User: The target is an HPt domain-containing protein from Desulfonatronospira. Its mostly helical site mixes greasy side chains with serines, histidines and charges. How does a binder cover the nonpolar parts without stranding polar groups?

Target: MDKSQAYLENLDKIFSGDKALILKACQSFIKHSKTYMEIIHEAHRHKNGPELKRIAHSFKASFVMFGDADAQNAACDLEKIGADDKWDNCATKIKNFNDQLQNSIYHIQKILDSKFESI

Starting 91-residue minibinder: MKKEKLKELEKIVEEWAKAEDTVESYKKTLESLEKLDFPSNEDVQIAIKGAKKLVKRAEKNGDAEDIELLRKMLDEALSLALDYLKEKIEE

Predicted starting complex, target first:
Amino acid sequence: MDKSQAYLENLDKIFSGDKALILKACQSFIKHSKTYMEIIHEAHRHKNGPELKRIAHSFKASFVMFGDADAQNAACDLEKIGADDKWDNCATKIKNFNDQLQNSIYHIQKILDSKFESI
Amino acid sequence: MKKEKLKELEKIVEEWAKAEDTVESYKKTLESLEKLDFPSNEDVQIAIKGAKKLVKRAEKNGDAEDIELLRKMLDEALSLALDYLKEKIEE
Repeated sequence: MDKSQAYLENLDKIFSGDKALILKACQSFIKHSKTYMEIIHEAHRHKNGPELKRIAHSFKASFVMFGDADAQNAACDLEKIGADDKWDNCATKIKNFNDQLQNSIYHIQKILDSKFESI
Repeated sequence: MKKEKLKELEKIVEEWAKAEDTVESYKKTLESLEKLDFPSNEDVQIAIKGAKKLVKRAEKNGDAEDIELLRKMLDEALSLALDYLKEKIEE
């Protein structure tokens, strides 16, 4: 199944077809993604466990709305690093998270571009 | 003021941990969270609005999948609100 379509189906389920709320959720995700990656890198650099956990948890909430289990797992990995204060694999987990995030941004932007015509 | 709102939210979270796995229990939690009002936090507002839609859906259908999704949405909304208030107080 196309991931953009799967995302839209989950958003539609959560918001009961309310196009204005779906739009707000998509726009909020794009807006916050730019800022949150900077914060994740700073948290890694300073080994700020609480901050990494907080930001990863916020992204996990977004991925729940999208129904993206792989992205949820990537966020959960960062959340665990922050909670456990064990940084051995953090760079690898951040890379995986960023890969998932960029893929999600692409699909959300695709929804925004195509669904404004349909919504 | 912010400390008082945090204490009320912590009570909601404590009650949430004990909540029955039912739509009525989750609806009560959502109503309590909504009344605390988080006008400056867009993520919390969106999560609350999504949860409200899921409550209506779950009340209509009674689908176990919808109830589970509602629970996950409330978990995330409460965590986001809690993190937000703790961050603001520590500033």

Expert: It begins with helices 3 and 4 against the site, burying target F15 and M65 and forming salt bridges with K13, D18 and R54. All structures and binding effects here are model predictions, and experiments could differ.

User: The first trial is E42->D/D43->L/D83->Q. Binder E42 grazes target K24, S28 and K31, D43 hydrogen-bonds to S28, and D83 rests against R54. What happens?

Expert: Predicted affinity is higher, making this the baseline. On the target, L43 covers S28 and H32, D42 brushes H32, and Q83 reaches Y36 and I55 while hydrogen-bonding to R54. Shedding two charges probably eases burial, though no mutation is isolated.

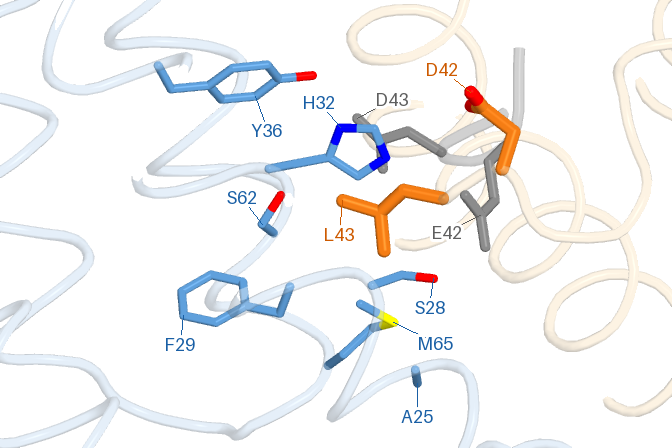
D43->L and E42->D near target S28 and H32, with old side chains gray, new ones orange and target residues blue. Only one of the repeated predictions is pictured each time, with dashes for its possible hydrogen bonds; the discussion ignores those that don't recur across predictions.

User: What about L43->T/R57->D/Q83->E? L43 and Q83 hold those new contacts, and binder R57 hydrogen-bonds to target S16 and the K13 backbone.

Expert: It scores far below the baseline, with no reliable binding arrangement. Aspartate cannot replace arginine as a hydrogen-bond donor and would sit near target D18, but any of the three could be responsible.

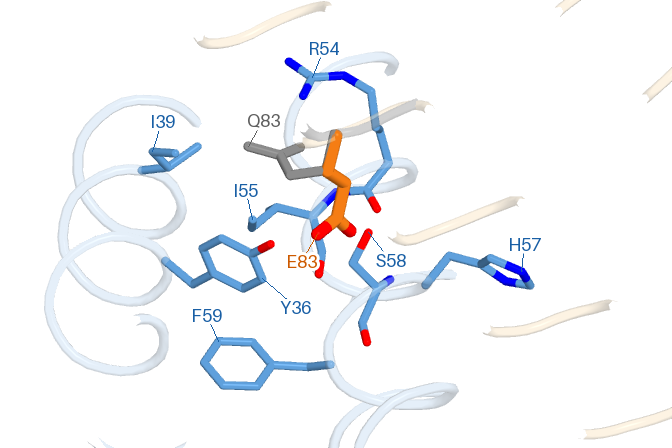
Q83->E overlaid on the earlier pose, near target Y36, R54 and I55.

User: And K86->Y in helix 4, where the lysine only skims target R54?

Expert: This outperforms in silico and is kept. Y86 lies against R54, and binder E87 gains contact with target I39. An aromatic ring is plausibly a better neighbor for arginine than another positive charge.

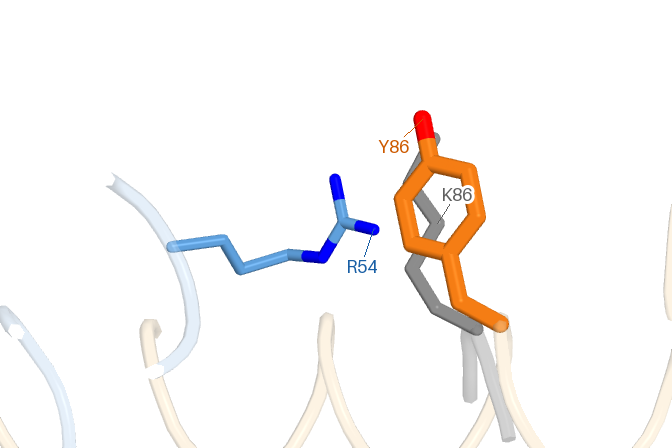
K86->Y beside target R54.

User: Binder S79 hydrogen-bonds to target S58 through side chain and backbone. How does S79->T fare?

Expert: Predicted affinity is lower, so serine stays. T79 hydrogen-bonds to target H57 and touches A61, but binder K72, D75 and E76 lose contacts with V64, H57 and S62, respectively. The added methyl may disturb how this stretch sits.

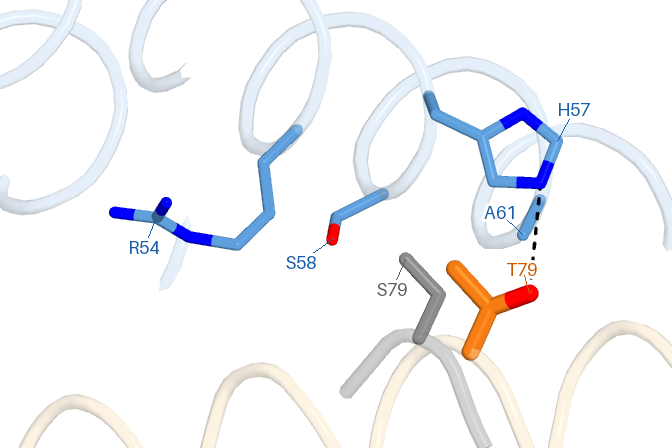
S79->T among target H57, S58 and A61.

User: Next is I46->V/E76->T. Binder I46 contacts target F15, K24 and A25, while E76 touches A61 and hydrogen-bonds to S62.

Expert: The pair is predicted to be advantageous and joins the baseline. V46 keeps those contacts and adds target L21, and T76 hydrogen-bonds to the A61 backbone. Binder L43 now reaches M65, and the S79 side chain switches from S58 to H57. Smaller residues may let the helices settle closer.

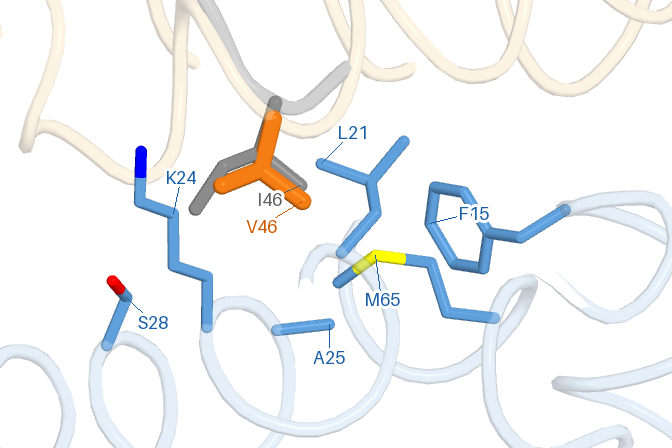
I46->V near target F15, L21, K24 and A25.

User: How about L43->T/K49->L/K53->V in helix 3? L43 covers target S28, F29, H32 and M65. K49 touches L21 near the like-charged K24, and K53 meets F15 and L21 and pairs with D18.

Expert: It underperforms badly in silico. T43 hydrogen-bonds to H32 and L49 still touches L21, but V53 hardly reaches the target. Losing both nonpolar coverage and the salt bridge probably outweighs any relief of repulsion.

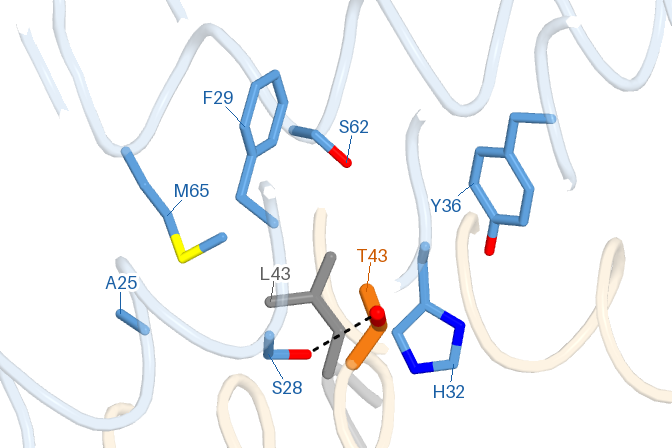
L43->T near target S28, F29, H32 and M65.

User: What does S79->T do on the present baseline, where the serine hydrogen-bonds to target H57 and, through its backbone, S58?

Expert: Here it scores above the baseline and is retained. T79 nestles against H57, S58 and A61, and binder L80 and Q83 gain contact with S58. The same mutation has given opposite results, perhaps because replacing nearby E76 with threonine changes the fit.

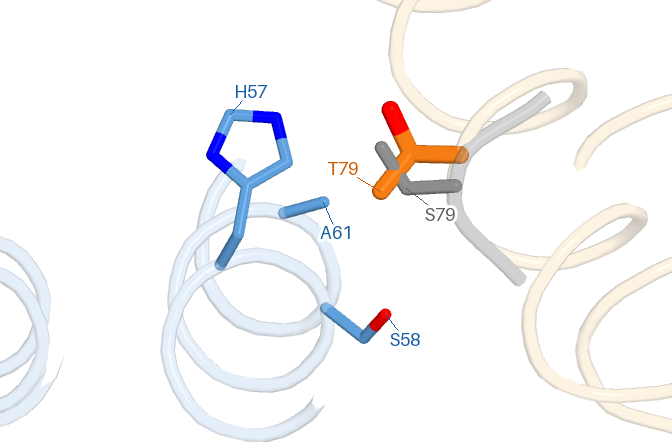
S79->T beside target H57, S58 and A61.

User: Then comes L43->Y/M73->I/E87->M. L43 lies against target S28, F29, H32 and M65, binder M73 against I14 and M65, and E87 against I39.

Expert: Predicted affinity is higher, and all three carry forward. Y43 keeps leucine's contacts, adds target A25, S62 and F66, and hydrogen-bonds to the S62 backbone. I73 retains only I14, while M87 spans Y36 and I39. Tyrosine appears to fill a pocket and satisfy a polar group within it, though its partners may share the credit.

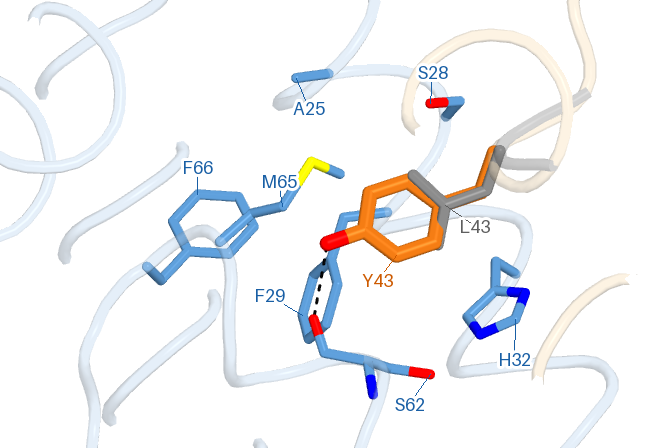
L43->Y among target F29, H32, S62, M65 and F66.

User: Binder L69 touches target K13 and I14. What does L69->F give?

Expert: It is predicted to be severely damaging. F69 touches the same residues, but binder Y43, A47 and L80 lose target F66, M65 and S62, respectively. The rigid ring may pry the interface out of position.

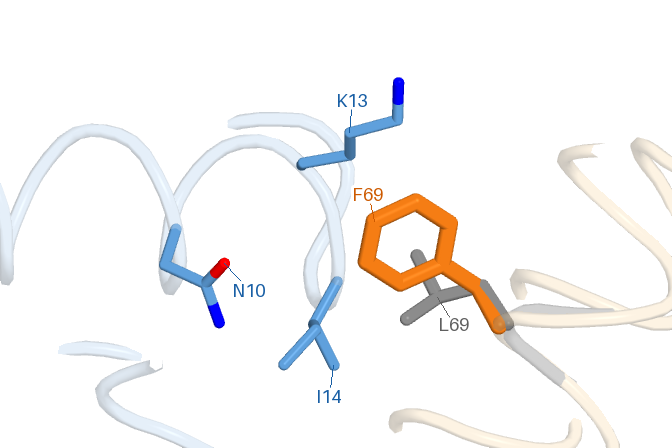
L69->F next to target N10, K13 and I14.

User: And S32->A/P39->S/Y43->L? Binder S32 and P39 have no lasting target contacts, and Y43 occupies the pocket.

Expert: The set is predicted to be tolerated, with about no change, so the baseline stands. L43 touches only target S28 and H32, but binder D42 gains a salt bridge to K31 and a hydrogen bond to H32. These may compensate, so tyrosine does not look indispensable.

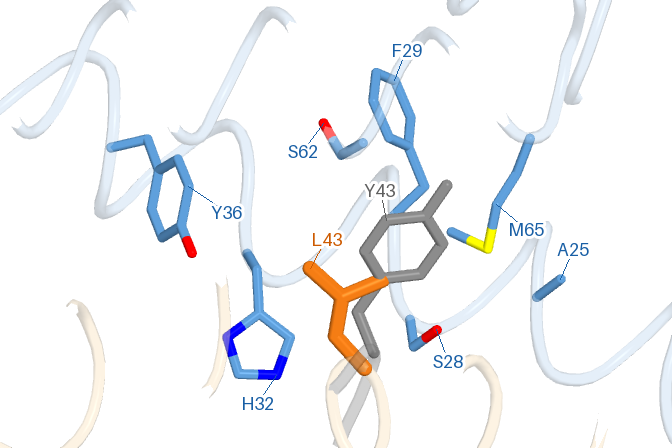
Y43->L near target S28, F29 and H32.

User: What of T76->I, where the threonine rests on target A61?

Expert: It scores below the baseline. I76 adds target V64 and M65, yet binder Y43 loses F66 and its hydrogen bond to S62. Extra bulk here seems to unseat the tyrosine.

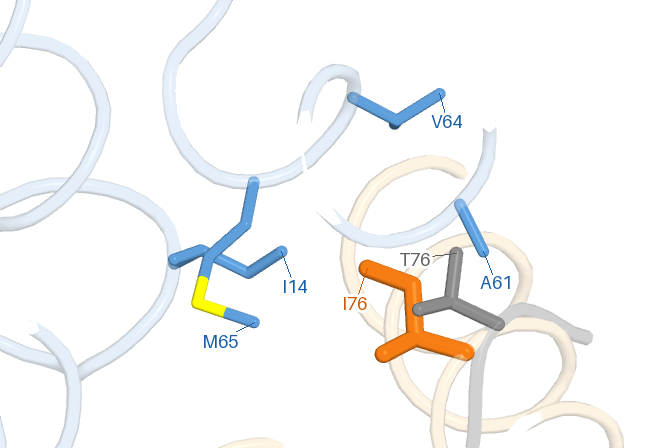
T76->I near target A61, V64 and M65.

User: Consider A17->K/K49->A/L69->F. Binder A17 makes no steady contact, K49 touches target L21 near K24, and L69 meets K13 and I14.

Expert: Predicted affinity is much lower. K17 stays off the interface and A49 keeps L21. The contacts lost with L69->F alone vanish again, making phenylalanine the likely cause.

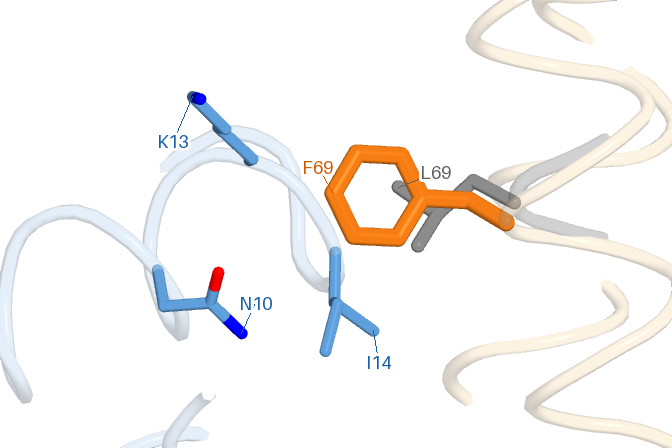
L69->F with target N10, K13 and I14.

User: How does A47->K/L69->M/Q83->R do? Binder A47 touches target M65, L69 touches K13 and I14, and Q83 touches Y36, I55 and S58.

Expert: It falls far below the baseline, and no dependable complex emerges. Lysine may crowd M65 and arginine may repel target R54, but the effects cannot be separated.

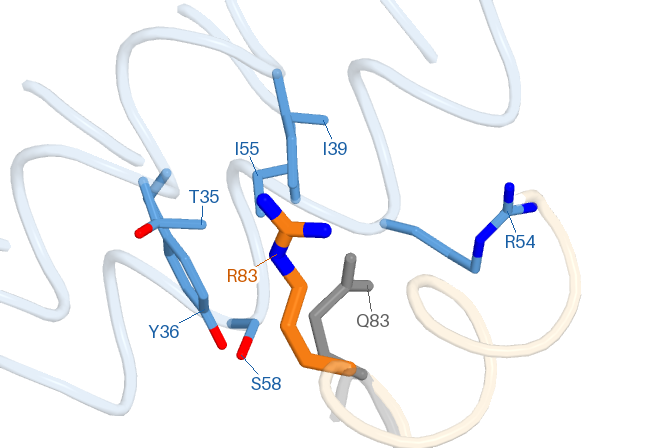
Q83->R superimposed on the earlier pose, near target Y36, R54 and I55.

User: And Y43->N/G50->I/L80->Y? Y43 fills the pocket, binder G50 lightly contacts target I14 and F15, and L80 meets S62.

Expert: This underperforms heavily in silico, leaving the binder's placement uncertain. Asparagine could leave the pocket underfilled, while the two larger residues could clash with the target.

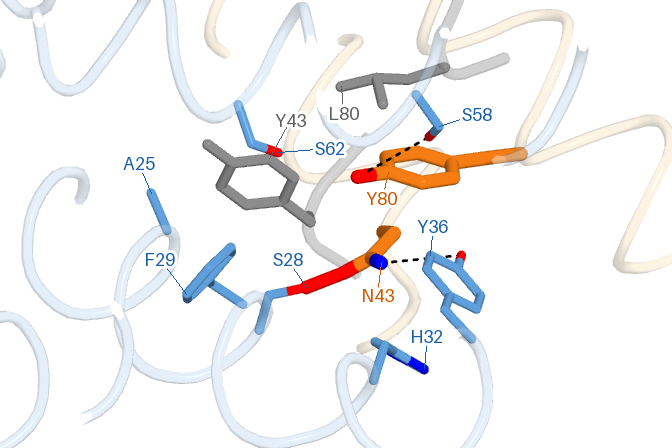
Y43->N and L80->Y near target F29, H32, S58 and S62.

User: What about Y43->I/V46->Y/E90->K? Besides the pocket tyrosine, this replaces V46, against target F15, K24 and A25, and E90, near the like-charged target E51.

Expert: Predicted affinity is lower. K90 forms a salt bridge with E51, but I43 misses A25, S62 and F66, and Y46 trades F15 and A25 for L21 and S28. The charge pair apparently cannot repay the poorer fit.

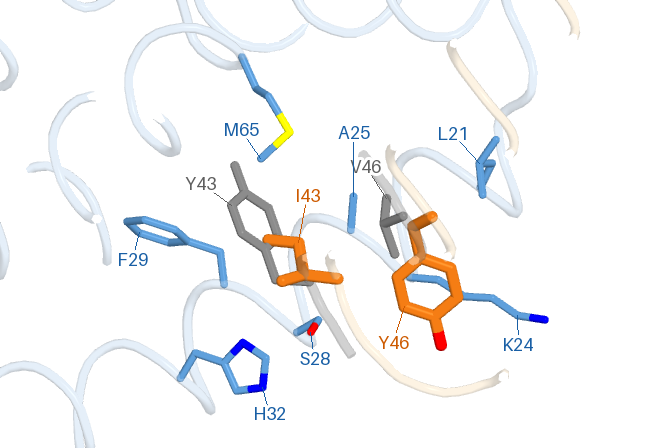
Y43->I and V46->Y near target L21, K24, S28 and F29.

User: Binder E14, in helix 1, has no persistent target contact. Does E14->K matter?

Expert: It scores about level with the baseline and is not kept. K14 also stays clear of the target, which probably explains the indifference.

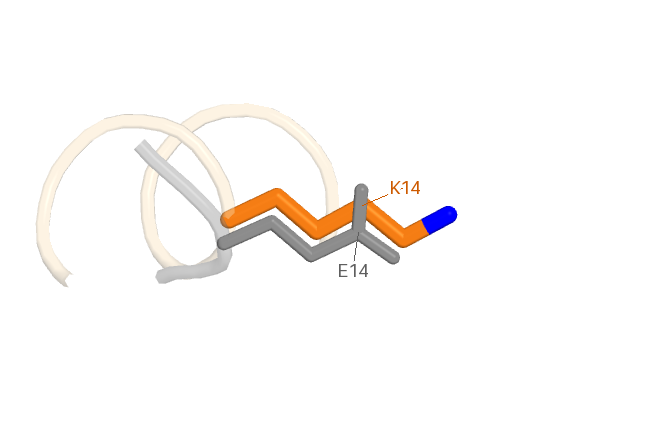
E14->K, with no target residue close enough to be drawn.

User: Which design is best overall?

Expert: The baseline reached with L43->Y/M73->I/E87->M. Its predicted affinity is far higher than at the start, and its interface is confidently modelled.

Final sequence: MKKEKLKELEKIVEEWAKAEDTVESYKKTLESLEKLDFPSNDYVQVAIKGAKKLVKRAEKNGDAEDIELLRKILDTALTLALQYLYMKIEE

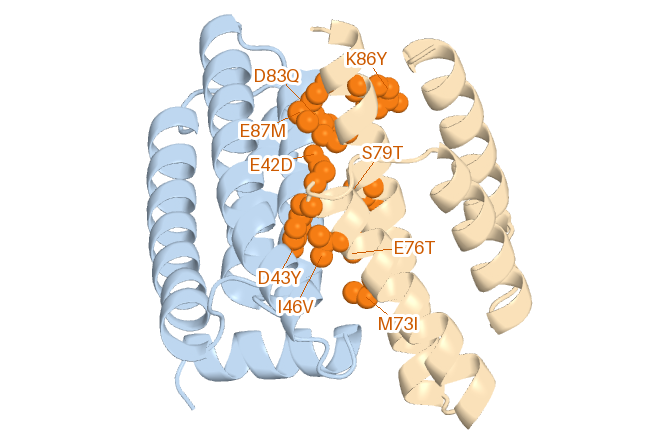
The final complex, with the target pale blue, the binder pale orange and side chains that differ from the start as orange spheres.

User: So what does this target want from a binder?

Expert: The predictions favor a large, mostly nonpolar residue at binder position 43, facing target F29, H32 and M65. Tyrosine reaches furthest, though leucine can serve. Around it they favor compact side chains: V46 by target F15, A47 by M65, and T76 and T79 by A61, with T79 helping only once V46 and T76 are present.

Aliphatic L69 and I73 cover target I14, neutral Q83 and M87 meet Y36, and aromatic Y86 lies against R54. Binder K53 and R57 supply polar partners for target D18 and S16, although neither is changed alone.

The predictions disfavor phenylalanine at 69, isoleucine at 76 and, less certainly, small polar residues at 43 or charge at 83. Added bulk appears costly when it dislodges contacts elsewhere.